The protein TsaE, which takes part in the threonylcarbamoyladenosine modification of tRNA, posed a mixed chemical problem. The site combined a nonpolar stretch of loop with acidic and basic side chains on neighbouring helices and polar groups on adjacent strands. A binder had to cover the nonpolar surface without leaving the polar groups short of partners. All structures and changes in binding described here were computed, not measured.

Target sequence: MKLGKFTTKNQKETYDLGFRFADELKPGNVVALFGDLGAGKTEFIKGICAYFKVDELVNSPTFTIMNQYIGELDENEIPILHIDLYRIKKSSELKEIGFDEIIFSNDSIKLVEWADKAFGVLPPDTYSINISFKKNNENERIITID

Starting antibody Fv: VH: QVQLVQSGAEVKKPGASVKVSCKASGYTFINYGMHWVRQAPGQGLEYMGWINPGSGNTNYAQKFQGRVTMTRDTSISTVYMEVRRLRSDDTAVYYCATDLHLRMVWGQGTLVTVSS VL: DIVMTQSPSSLSASVGDRVTITCRASQNISSFLHWYQHEPGKAPKLLIYAASRLLGGVTSRFSGSGSGTDFTLTISTLQPEDFATYYCLQVLDPPLTFGGGTKVDIK

Computed backbone of the complex, before any changes:
């Protein structure tokens, strides 16, 4: 798909955009998600996970920091690592979970919420997703995919 | 293309303040941190701190805590860095740099000269 | 703050030489270290990210190794365009910190 700026009218369209975007992804890729709480980062991620036929319940791992799902691409299993950095306050926490080994892995797709907590450590080919509220439209979102 | 354009050189007296601007283009301004680094004549690179342009949150190196303020104007994709109570040893080239996925794309630098 | 001790502070070398530059961190930074090349009058240029990963478009004569506290940048066959100052940068724990730099001069 062509990357750039999108407007979604509701959660379903945000989910569907995530599903469409996922066609760009392959093992080793990182997706960094930015945006305020409640903007739709997890809904976009649910769309991505659906593209890869993830059967598990997809929820933000805010307290556990990371969930692992098993996805499918071309009949091969691929790990999908769903990471939420919202509660990370100290660099030692990133080191303790082996974040550098995880983020630079070539065999998984990594979906990182609150990626601003990982400035300077994401790979050069990371996709960046910004999700923001559209002014005066409680259901609409502006989504920028870089 | 990603570009950071900084304001021009300044000459200041000790005790004054300086405010350097850094205008960003070619990327989503609010998604990436903006860092400030300086280099005094004959010295190495010295990290000063960063600002998150989306939230406005800042983090300053200990040496600059209390003297440096970083702000931004998202409507014009610009970050500002102010150093107060300038001393002669603040003479340096000041760089802004954006953290673009493990790369820093750098501005052209701004020479600030502090002399009596 | 994490202190990065870089050595040597300068060296002289001839075109074709193998050059080795080291950085030591004051605490374990895993692989959260980058190597930059800096020519006077130009912006710093990233060469190696995450200790050992070569940035696309950078010549393969540059390589990095190490993890934890000890890191090495190697230039396998020095070329005329490689005469510059090299810096390591730790990116694990704010404030980010540079090593003191290594100036590579032509012999």
């Amino acid at each position: 798909m062509k990357l750039g700026k999108f407007t979604t009218k509701n959660q379903k369209e945000t989910y569907d955009l995530g599903f469409r975007f996922a066609d760009e992804l392959k093992p080793g890729n990182v997706v960094a998600l930015f945006g305020d709480l409640g903007a739709g980062k997890t809904e976009f991620i649910k769309g991505i996970c659906a593209y890869f036929k993830v059967d598990e319940l997809v929820n933000s791992p805010t307290f556990t920091i990371m969930n692992q799902y098993i996805g499918e691409l071309d009949e091969n299993e691929i790990p999908i690592l769903h990471i939420d950095l919202y509660r990370i306050k100290k660099s030692s926490e990133l080191k303790e979970i082996g974040f550098d080994e995880i983020i630079f892995s070539n065999d998984s797709i990594k979906l990182v919420e609150w990626a601003d907590k990982a400035f300077g450590v994401l790979p050069p080919d990371t996709y960046s997703i910004n999700i923001s509220f559209k002014k005066n439209n409680e259901n609409e979102r502006i989504i920028t995919i870089d | 293309q990603v570009q950071l354009v900084q304001s021009g050189a300044e000459v200041k007296k000790p005790g004054a303040s300086v405010k350097v601007s850094c205008k960003a283009s070619g990327y989503t301004f609010i998604n990436y941190g903006m860092h400030w680094v300086r280099q005094a004549p004959g010295q190495g690179l010295e990290y000063m701190g960063w600002i998150n342009p989306g939230s406005g949150n800042t983090n300053y190196a200990q040496k600059f805590q209390g003297r440096v303020t970083m702000t931004r104007d998202t409507s014009i994709s610009t970050v500002y860095m102010e150093v107060r109570r300038l001393r002669s040893d603040d003479t340096a080239v000041y760089y802004c740099a954006t953290d673009l996925h493990l790369r820093m794309v750098w501005g052209q630098g701004t020479l600030v000269t502090v002399s009596s | 703050d994490i202190v990065m001790t870089q050595s040597p502070s300068s060296l002289s070398a001839s075109v074709g030489d193998r050059v080795t530059i080291t950085c030591r961190a004051s605490q374990n930074i895993s692989s959260f270290l980058h190597w930059y090349q800096h020519e006077p009058g130009k912006a710093p240029k990233l060469l190696i990210y995450a200790a050992s990963r070569l940035l696309g478009g950078v010549t393969s004569r540059f390589s990095g190794s190490g993890s934890g506290t000890d890191f090495t940048l190697t230039i396998s066959t020095l070329q005329p365009e490689d005469f510059a100052t090299y810096y390591c940068l730790q990116v694990l724990d704010p404030p980010l910190t540079f090593g003191g730099g290594t100036k590579v001069d032509i012999k």

Numbering runs sequentially along each chain, without an antibody numbering scheme. Binder residues are marked VH or VL, and unmarked residues belong to the target. At the outset, the VH loops lay against Phe34, Ser128, Asn130, Asp146 and the loop from Phe119 to Pro124, while VL met Ser91, Lys95, Phe99, Asp100 and Phe104. A script chose the edits, and each mutant was made from the running best.

## Mutant 1: VH 52, VL 32

Relative to the starting design, VH N52D with VL F32Y gave an equivalent predicted binder. In CDR-H2, VH Asn52 had hydrogen-bonded to Asp116, whereas aspartate brought a like charge near it and packed on Phe119. In CDR-L1, VL Tyr32 gained a hydrogen bond to the Asp100 backbone but lost the phenylalanine's contact with Phe99. Gains and losses may have cancelled, and neither edit was kept.

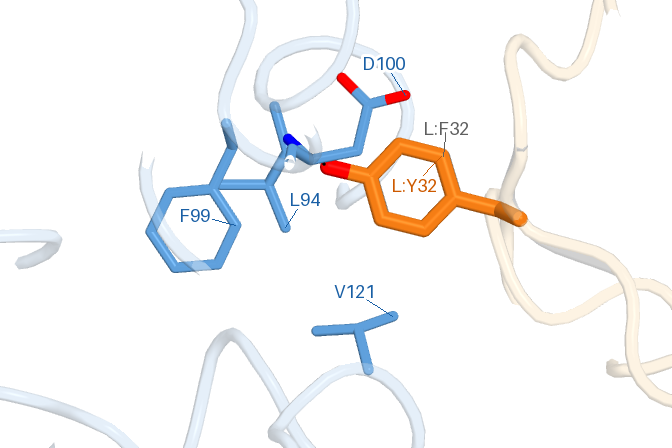
VL F32Y beside Phe99, Asp100 and Val121, with the old side chain gray, the new one orange and target residues blue. These views use one predicted model apiece and draw its polar contacts as dashes; the text goes by what most predictions agree on, which may be fewer bonds.

## Mutant 2: VH 100, 101, 104

With VH L100K, H101Q and M104A, all in CDR-H3, predicted affinity rose above the running best. VH Leu100 had made no steady contact, but lysine formed a salt bridge with Asp146. VH Gln101 only grazed Pro124, giving up the histidine's packing and its hydrogen bond to Ser128, and VH 104 remained out of contact. The salt bridge was the likeliest benefit, though it was not tested alone. All three edits were carried forward.

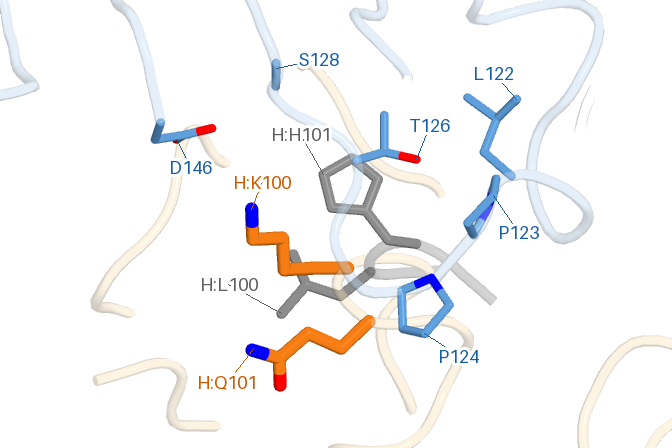
VH L100K and H101Q near Pro124, Thr126, Ser128 and Asp146.

## Mutant 3: VH 31, 102

VH N31Y and L102G appeared to leave predicted affinity higher. In CDR-H1, VH Tyr31 packed on Phe34 and Asn130, forgoing the asparagine's hydrogen bonds to Ser128 and Asn130. VH Gly102 lost the leucine's packing on Val121 and Pro124, while VL Tyr49 gained contact with Pro123. Removing the side chain may have let CDR-H3 settle more easily against the target loop. This mutant became the running best.

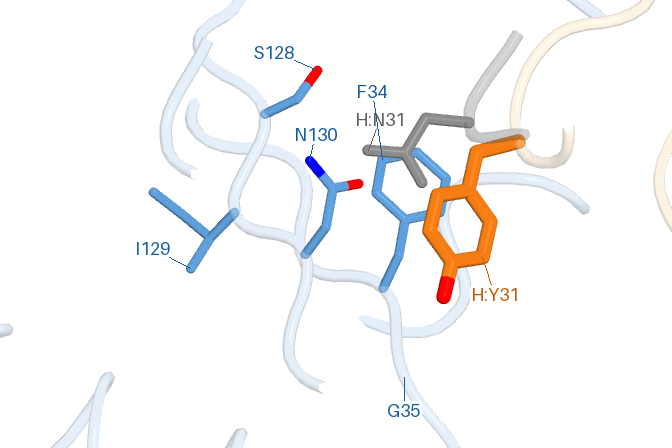
VH N31Y beside Phe34, Ser128 and Asn130.

## Mutant 4: VH 102, VL 49, 92

The model placed VH G102E with VL Y49E and L92R far below the running best. No reliable pose emerged, so only the former contacts could guide interpretation. The framework residue VL Tyr49 had covered Phe104, Pro123 and Pro124, and VH Gly102 lay beside the same patch, where carboxylates would probably be poorly solvated. VL Arg92, in CDR-L3, might also have been repelled by Lys95. The edits were discarded.

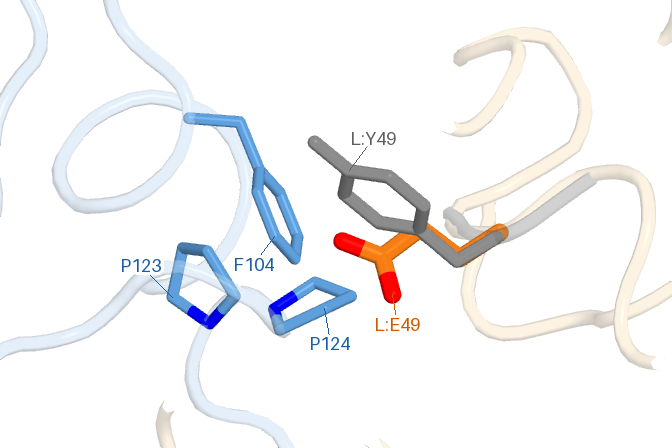
VL Y49E, laid onto the earlier pose, with Phe104, Pro123 and Pro124.

## Mutant 5: VH 31, VL 31, 49

The combination of VH Y31R with VL S31K and Y49R was predicted to be strongly destabilizing for binding. The complex could not be modelled with confidence. Long cationic side chains had replaced two packing tyrosines and the serine that hydrogen-bonded to Asp100. An acidic neighbour need not welcome lysine if the geometry suits a short donor, although the cause here remained unresolved. None was retained.

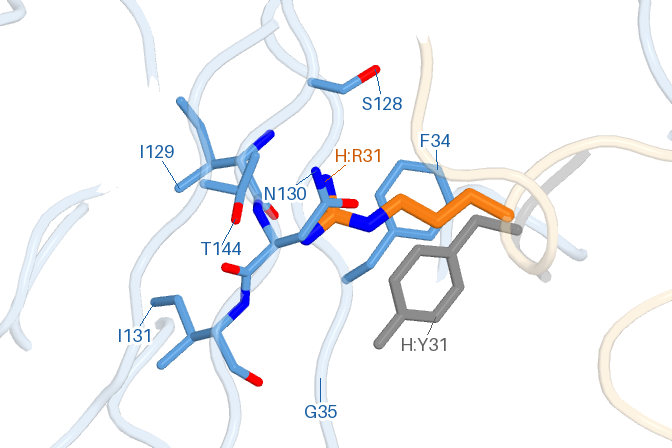
VH Y31R, laid onto the earlier pose, near Phe34, Ser128 and Asn130.

## Mutant 6: VH 99, 102, VL 91

VH D99E and G102V with VL V91T made a far poorer predicted binder than the running best. VH Glu99 packed on Gly120 as aspartate had, VH Val102 added packing on Pro123 and Pro124, and VL Thr91, like valine, only brushed Val121. These contacts did not explain the loss, though a branched residue in place of glycine could have strained CDR-H3. The running best stood.

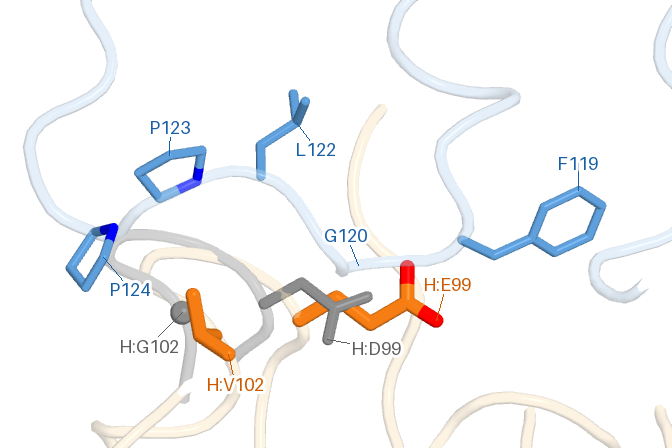
VH G102V and D99E beside Phe119, Gly120, Pro123 and Pro124.

## Mutant 7: VH 31, VL 31

The predicted affinity of the VH Y31Q, VL S31K mutant sank below the running best. VH Gln31 hydrogen-bonded to Ser128 and still packed on Asn130, but left Phe34. VL Lys31 kept the backbone hydrogen bond to Asp100, yet lost the one from the serine hydroxyl and formed no salt bridge in exchange. Either loss could have mattered, and both edits were dropped.

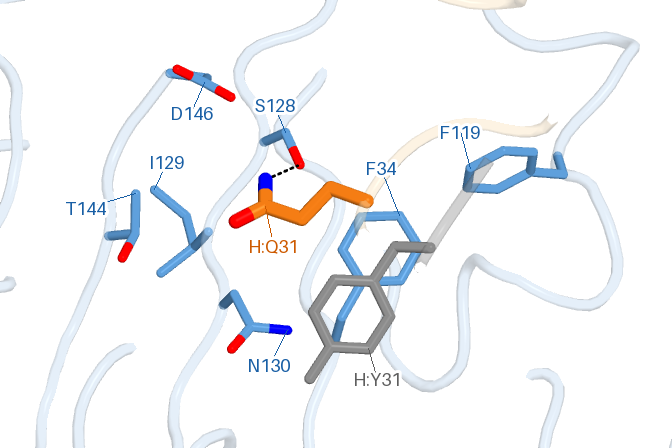
VH Y31Q near Phe34, Ser128 and Asn130.

## Mutant 8: VH 27, 102, VL 28

VH Y27W and G102K with VL N28R seemed to leave computed affinity much lower. The pose was too uncertain to interpret. Previously, VH Tyr27 had scarcely reached Asp146, and the VL Asn28 backbone had hydrogen-bonded to Lys95. Arginine near that lysine, or a charge at VH 102 beside Leu122 and Pro124, could have been unfavourable. The mutant was set aside.

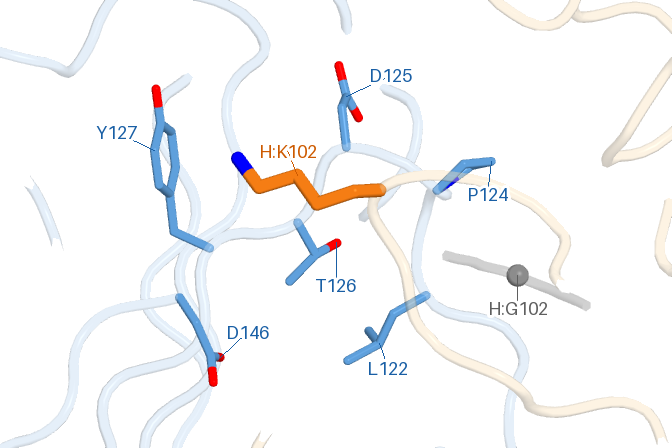
VH G102K, laid onto the earlier pose, near Leu122, Pro124 and Asp125.

## Mutant 9: VH 28, 99, VL 49

Modelling put VH T28F and D99S with VL Y49L well beneath the running best. No dependable binding mode was found. Phenylalanine could not reproduce the side-chain hydrogen bonding of VH Thr28, which had engaged Asn130. Serine shortened the residue lying on Gly120, and leucine removed the ring over Phe104 and the prolines. These effects could not be separated, and no edit was kept.

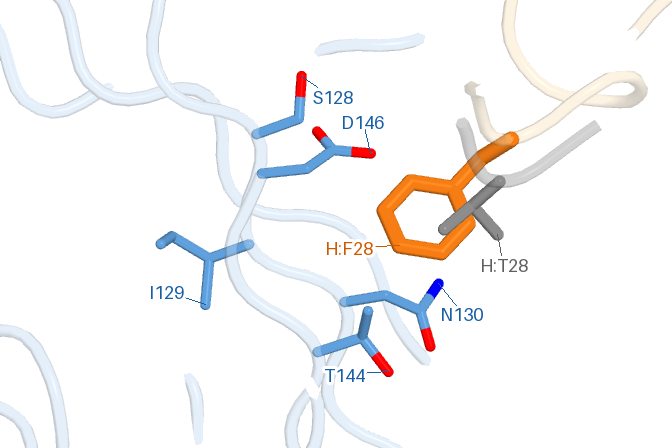
VH T28F near Asn130, Thr144 and Asp146.

## Mutant 10: VH 31, VL 30

VH Y31W with VL S30E was judged by the model to destabilize binding greatly. VH Trp31 kept the tyrosine's contacts and extended to Gly35 and Asp116. VL Ser30 had only skirted Lys95 and Asp100, whereas glutamate packed on both and put its charge close to Asp100. Repulsion was a plausible cause, although the bulky indole might have contributed. Both edits were rejected.

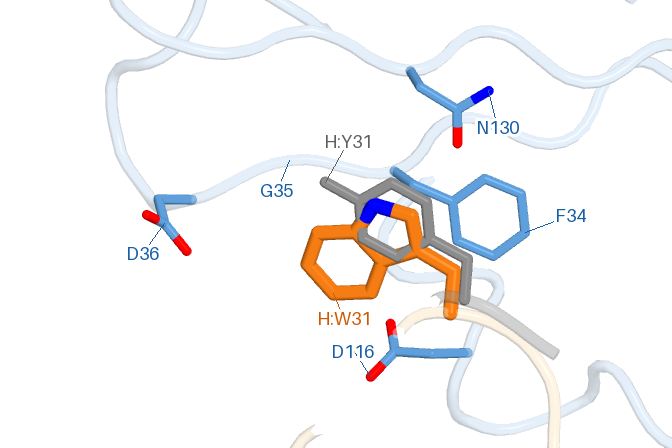
VH Y31W among Phe34, Gly35, Asp116 and Asn130.

## Mutant 11: VH 28, 102, VL 92

Compared with the running best, VH T28I and G102L with VL L92W yielded a much weaker predicted binder. It had no trustworthy pose. Isoleucine removed the VH Thr28 hydroxyl near Asn130, and tryptophan added bulk where VL Leu92 met Ser91 and Lys95. Leucine at VH 102 had been compatible with a defined pose earlier, so it was unlikely to be the sole cause. Nothing was carried forward.

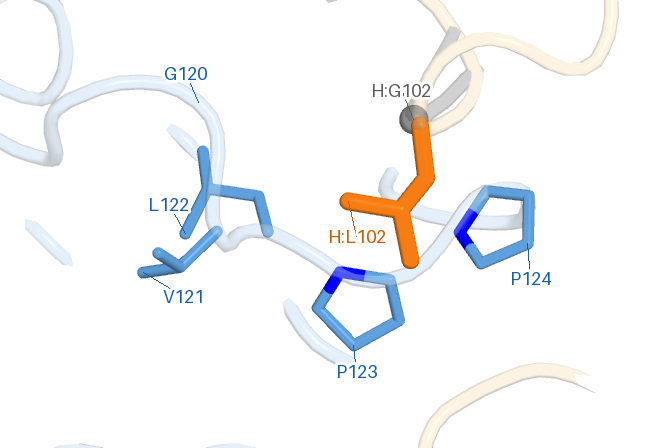
VH G102L beside the target loop from Gly120 to Pro124.

## Mutant 12: VH 31, VL 28, 92

For VH Y31L with VL N28G and L92F, modelled affinity fell far below the running best. VH Leu31 packed on Ser128 and Asn130 but not Phe34, which VH Tyr32 also left. VL Gly28 and VL Phe92 lost the backbone hydrogen bonds to Lys95 and Ser91, respectively, and VH Lys100 lost its bond to Ser128. Such scattered losses suggested that the whole Fv had shifted. The running best was unchanged.

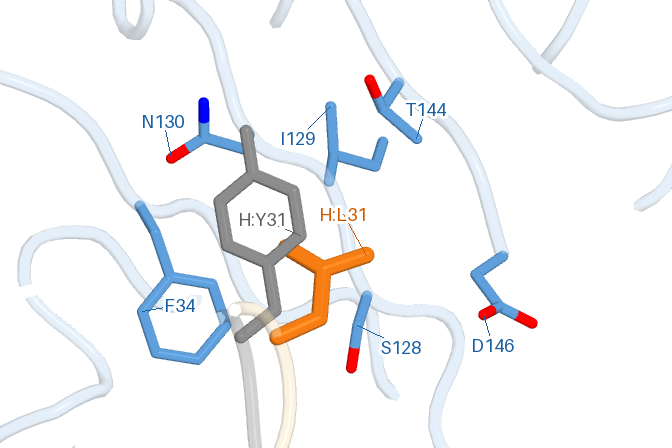
VH Y31L near Phe34, Ser128 and Asn130, with the old binder laid onto the new pose.

## Mutant 13: VH 27, 102

VH Y27S and G102M apparently lowered predicted affinity. VH Ser27 gained a hydrogen bond to Asp146, and VH Met102 packed on Phe104 and on Val121 through Pro124. However, VL Tyr49 lost Pro123, and VL Arg53 lost its hydrogen bond to Asn106. Methionine may have displaced VL contacts in making its own, or the loss of the tyrosine may have loosened CDR-H1. Neither edit was adopted.

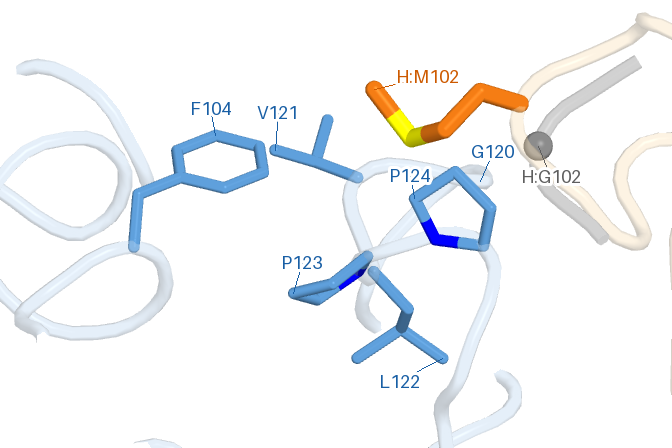
VH G102M against Phe104 and Val121 through Pro124.

## Mutant 14: VH 31, 57, VL 30

The calculation placed VH Y31N and N57E with VL S30N above the running best. VL Asn30 packed on Lys95 and Asp100, which serine had hardly reached, and hydrogen-bonded to the backbone of the former and the side chain of the latter. A neutral amide seemed well suited to this position between opposite charges. The restored VH Asn31 kept the tyrosine's packing partners and regained a hydrogen bond to Asn130, while VH 57 still made no steady contact. No edit could be credited alone, and all three entered the running best.

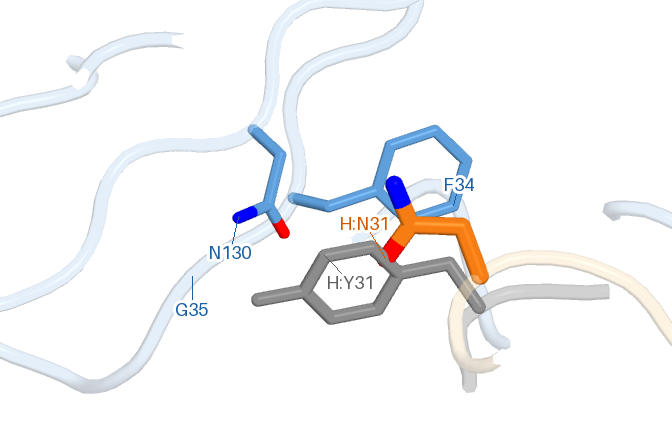
VH Y31N beside Phe34, Gly35 and Asn130.

## Mutant 15: VL 31, 55

The predicted effect of VL S31W and L55V on binding was severely destabilizing. VL Trp31 still hydrogen-bonded to Asp100 and added packing on Phe99, Phe104 and Val121, but lost the backbone bond to Asp100. In CDR-L2, the shorter VL Val55 no longer reached Pro124. VH Thr28 also lost its hydrogen bonds to Asp146, suggesting that the indole might have tilted the Fv. The edits were not retained.

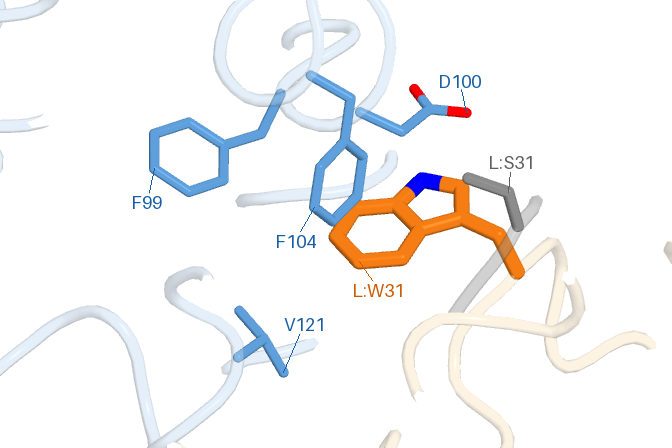
VL S31W among Phe99, Asp100, Phe104 and Val121.

## Mutant 16: VL 30, 49

Against the running best, VL N30D and Y49L produced a far worse predicted binder. VL Asp30, although similar in shape to asparagine, lacked its donor group, lost both hydrogen bonds and set a like charge beside Asp100. VL Leu49 kept Phe104 and Pro124 but not Pro123, and VH Thr28 lost its bonds to Asp146. The charge penalty echoed mutant 10, though again another edit accompanied it. Both edits were discarded.

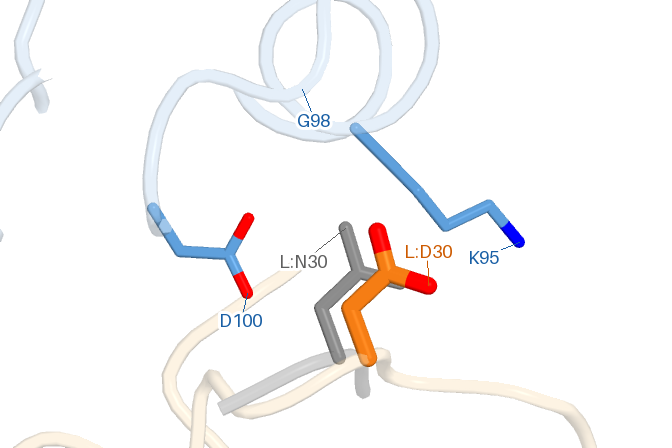
VL N30D near Lys95, Gly98 and Asp100.

## Mutant 17: VL 32, 49, 94

With VL F32P, Y49Q and P94L, expected affinity dropped far beneath the running best. The model found no convincing pose. The edits removed the ring on Phe99, Asp100 and Val121 and the ring on Phe104, Pro123 and Pro124. VL Pro94 had only grazed Ser91, but adding one proline and removing another could have reshaped both loops. None was kept.

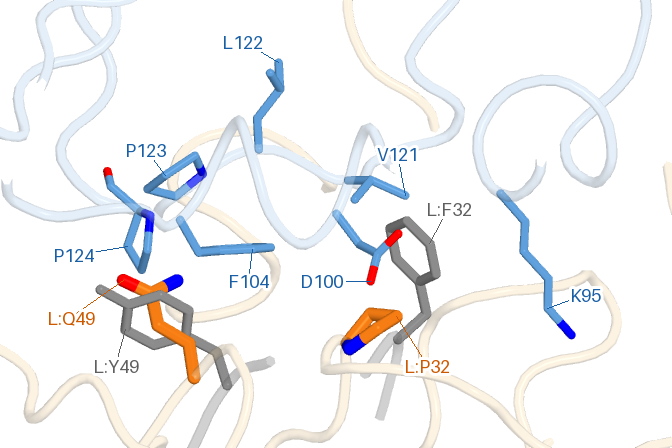
VL Y49Q and F32P near Asp100, Phe104, Val121, Pro123 and Pro124.

## The design and its site

Mutant 14 was the best design overall, with a confidently modelled interface and far better predicted binding than the start. It carried VH N57E, L100K, H101Q, L102G and M104A, together with VL S30N.

Final sequence: VH: QVQLVQSGAEVKKPGASVKVSCKASGYTFINYGMHWVRQAPGQGLEYMGWINPGSGETNYAQKFQGRVTMTRDTSISTVYMEVRRLRSDDTAVYYCATDKQGRAVWGQGTLVTVSS VL: DIVMTQSPSSLSASVGDRVTITCRASQNINSFLHWYQHEPGKAPKLLIYAASRLLGGVTSRFSGSGSGTDFTLTISTLQPEDFATYYCLQVLDPPLTFGGGTKVDIK

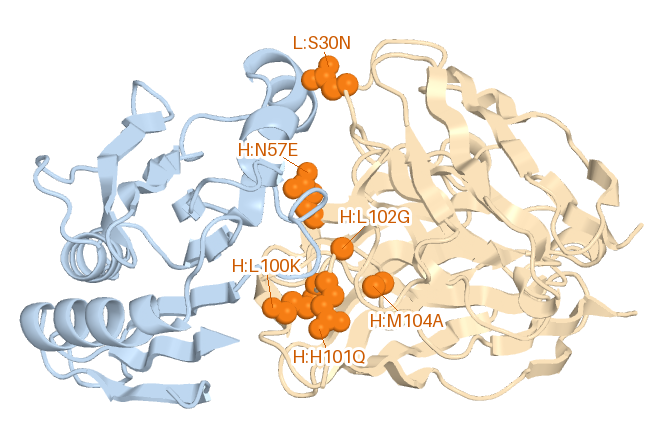
The final complex, with the target pale blue, the binder pale orange and side chains differing from the start as orange spheres.

The predictions favoured aromatic cover for the nonpolar centre, with VL Tyr49 on Phe104, Pro123 and Pro124, supported by VL Leu55, and a ring at VL 32 on Val121. Every mutant that replaced VL Tyr49 fared far worse. Nearby, glycine was preferred at VH 102, since no mutant that restored a side chain improved, even when it added packing.

At the edges, the predictions favoured well-placed polar partners. Asp146 was met by VH Lys100 and the hydroxyl-bearing VH Thr28, while Phe34 and Asn130 accepted asparagine or tyrosine at VH 31. Lys95 and Asp100 were best served by small neutral donors, VL Asn30 and VL Ser31, flanked by backbone hydrogen bonds from VL 28 to Lys95 and VL 92 to Ser91. Because edits always came in groups, these preferences remained inferences. On that evidence, the changes to avoid were an acid at VL 30, bulk at VL 31, a nonpolar residue at VH 28 and charge against the proline-rich patch.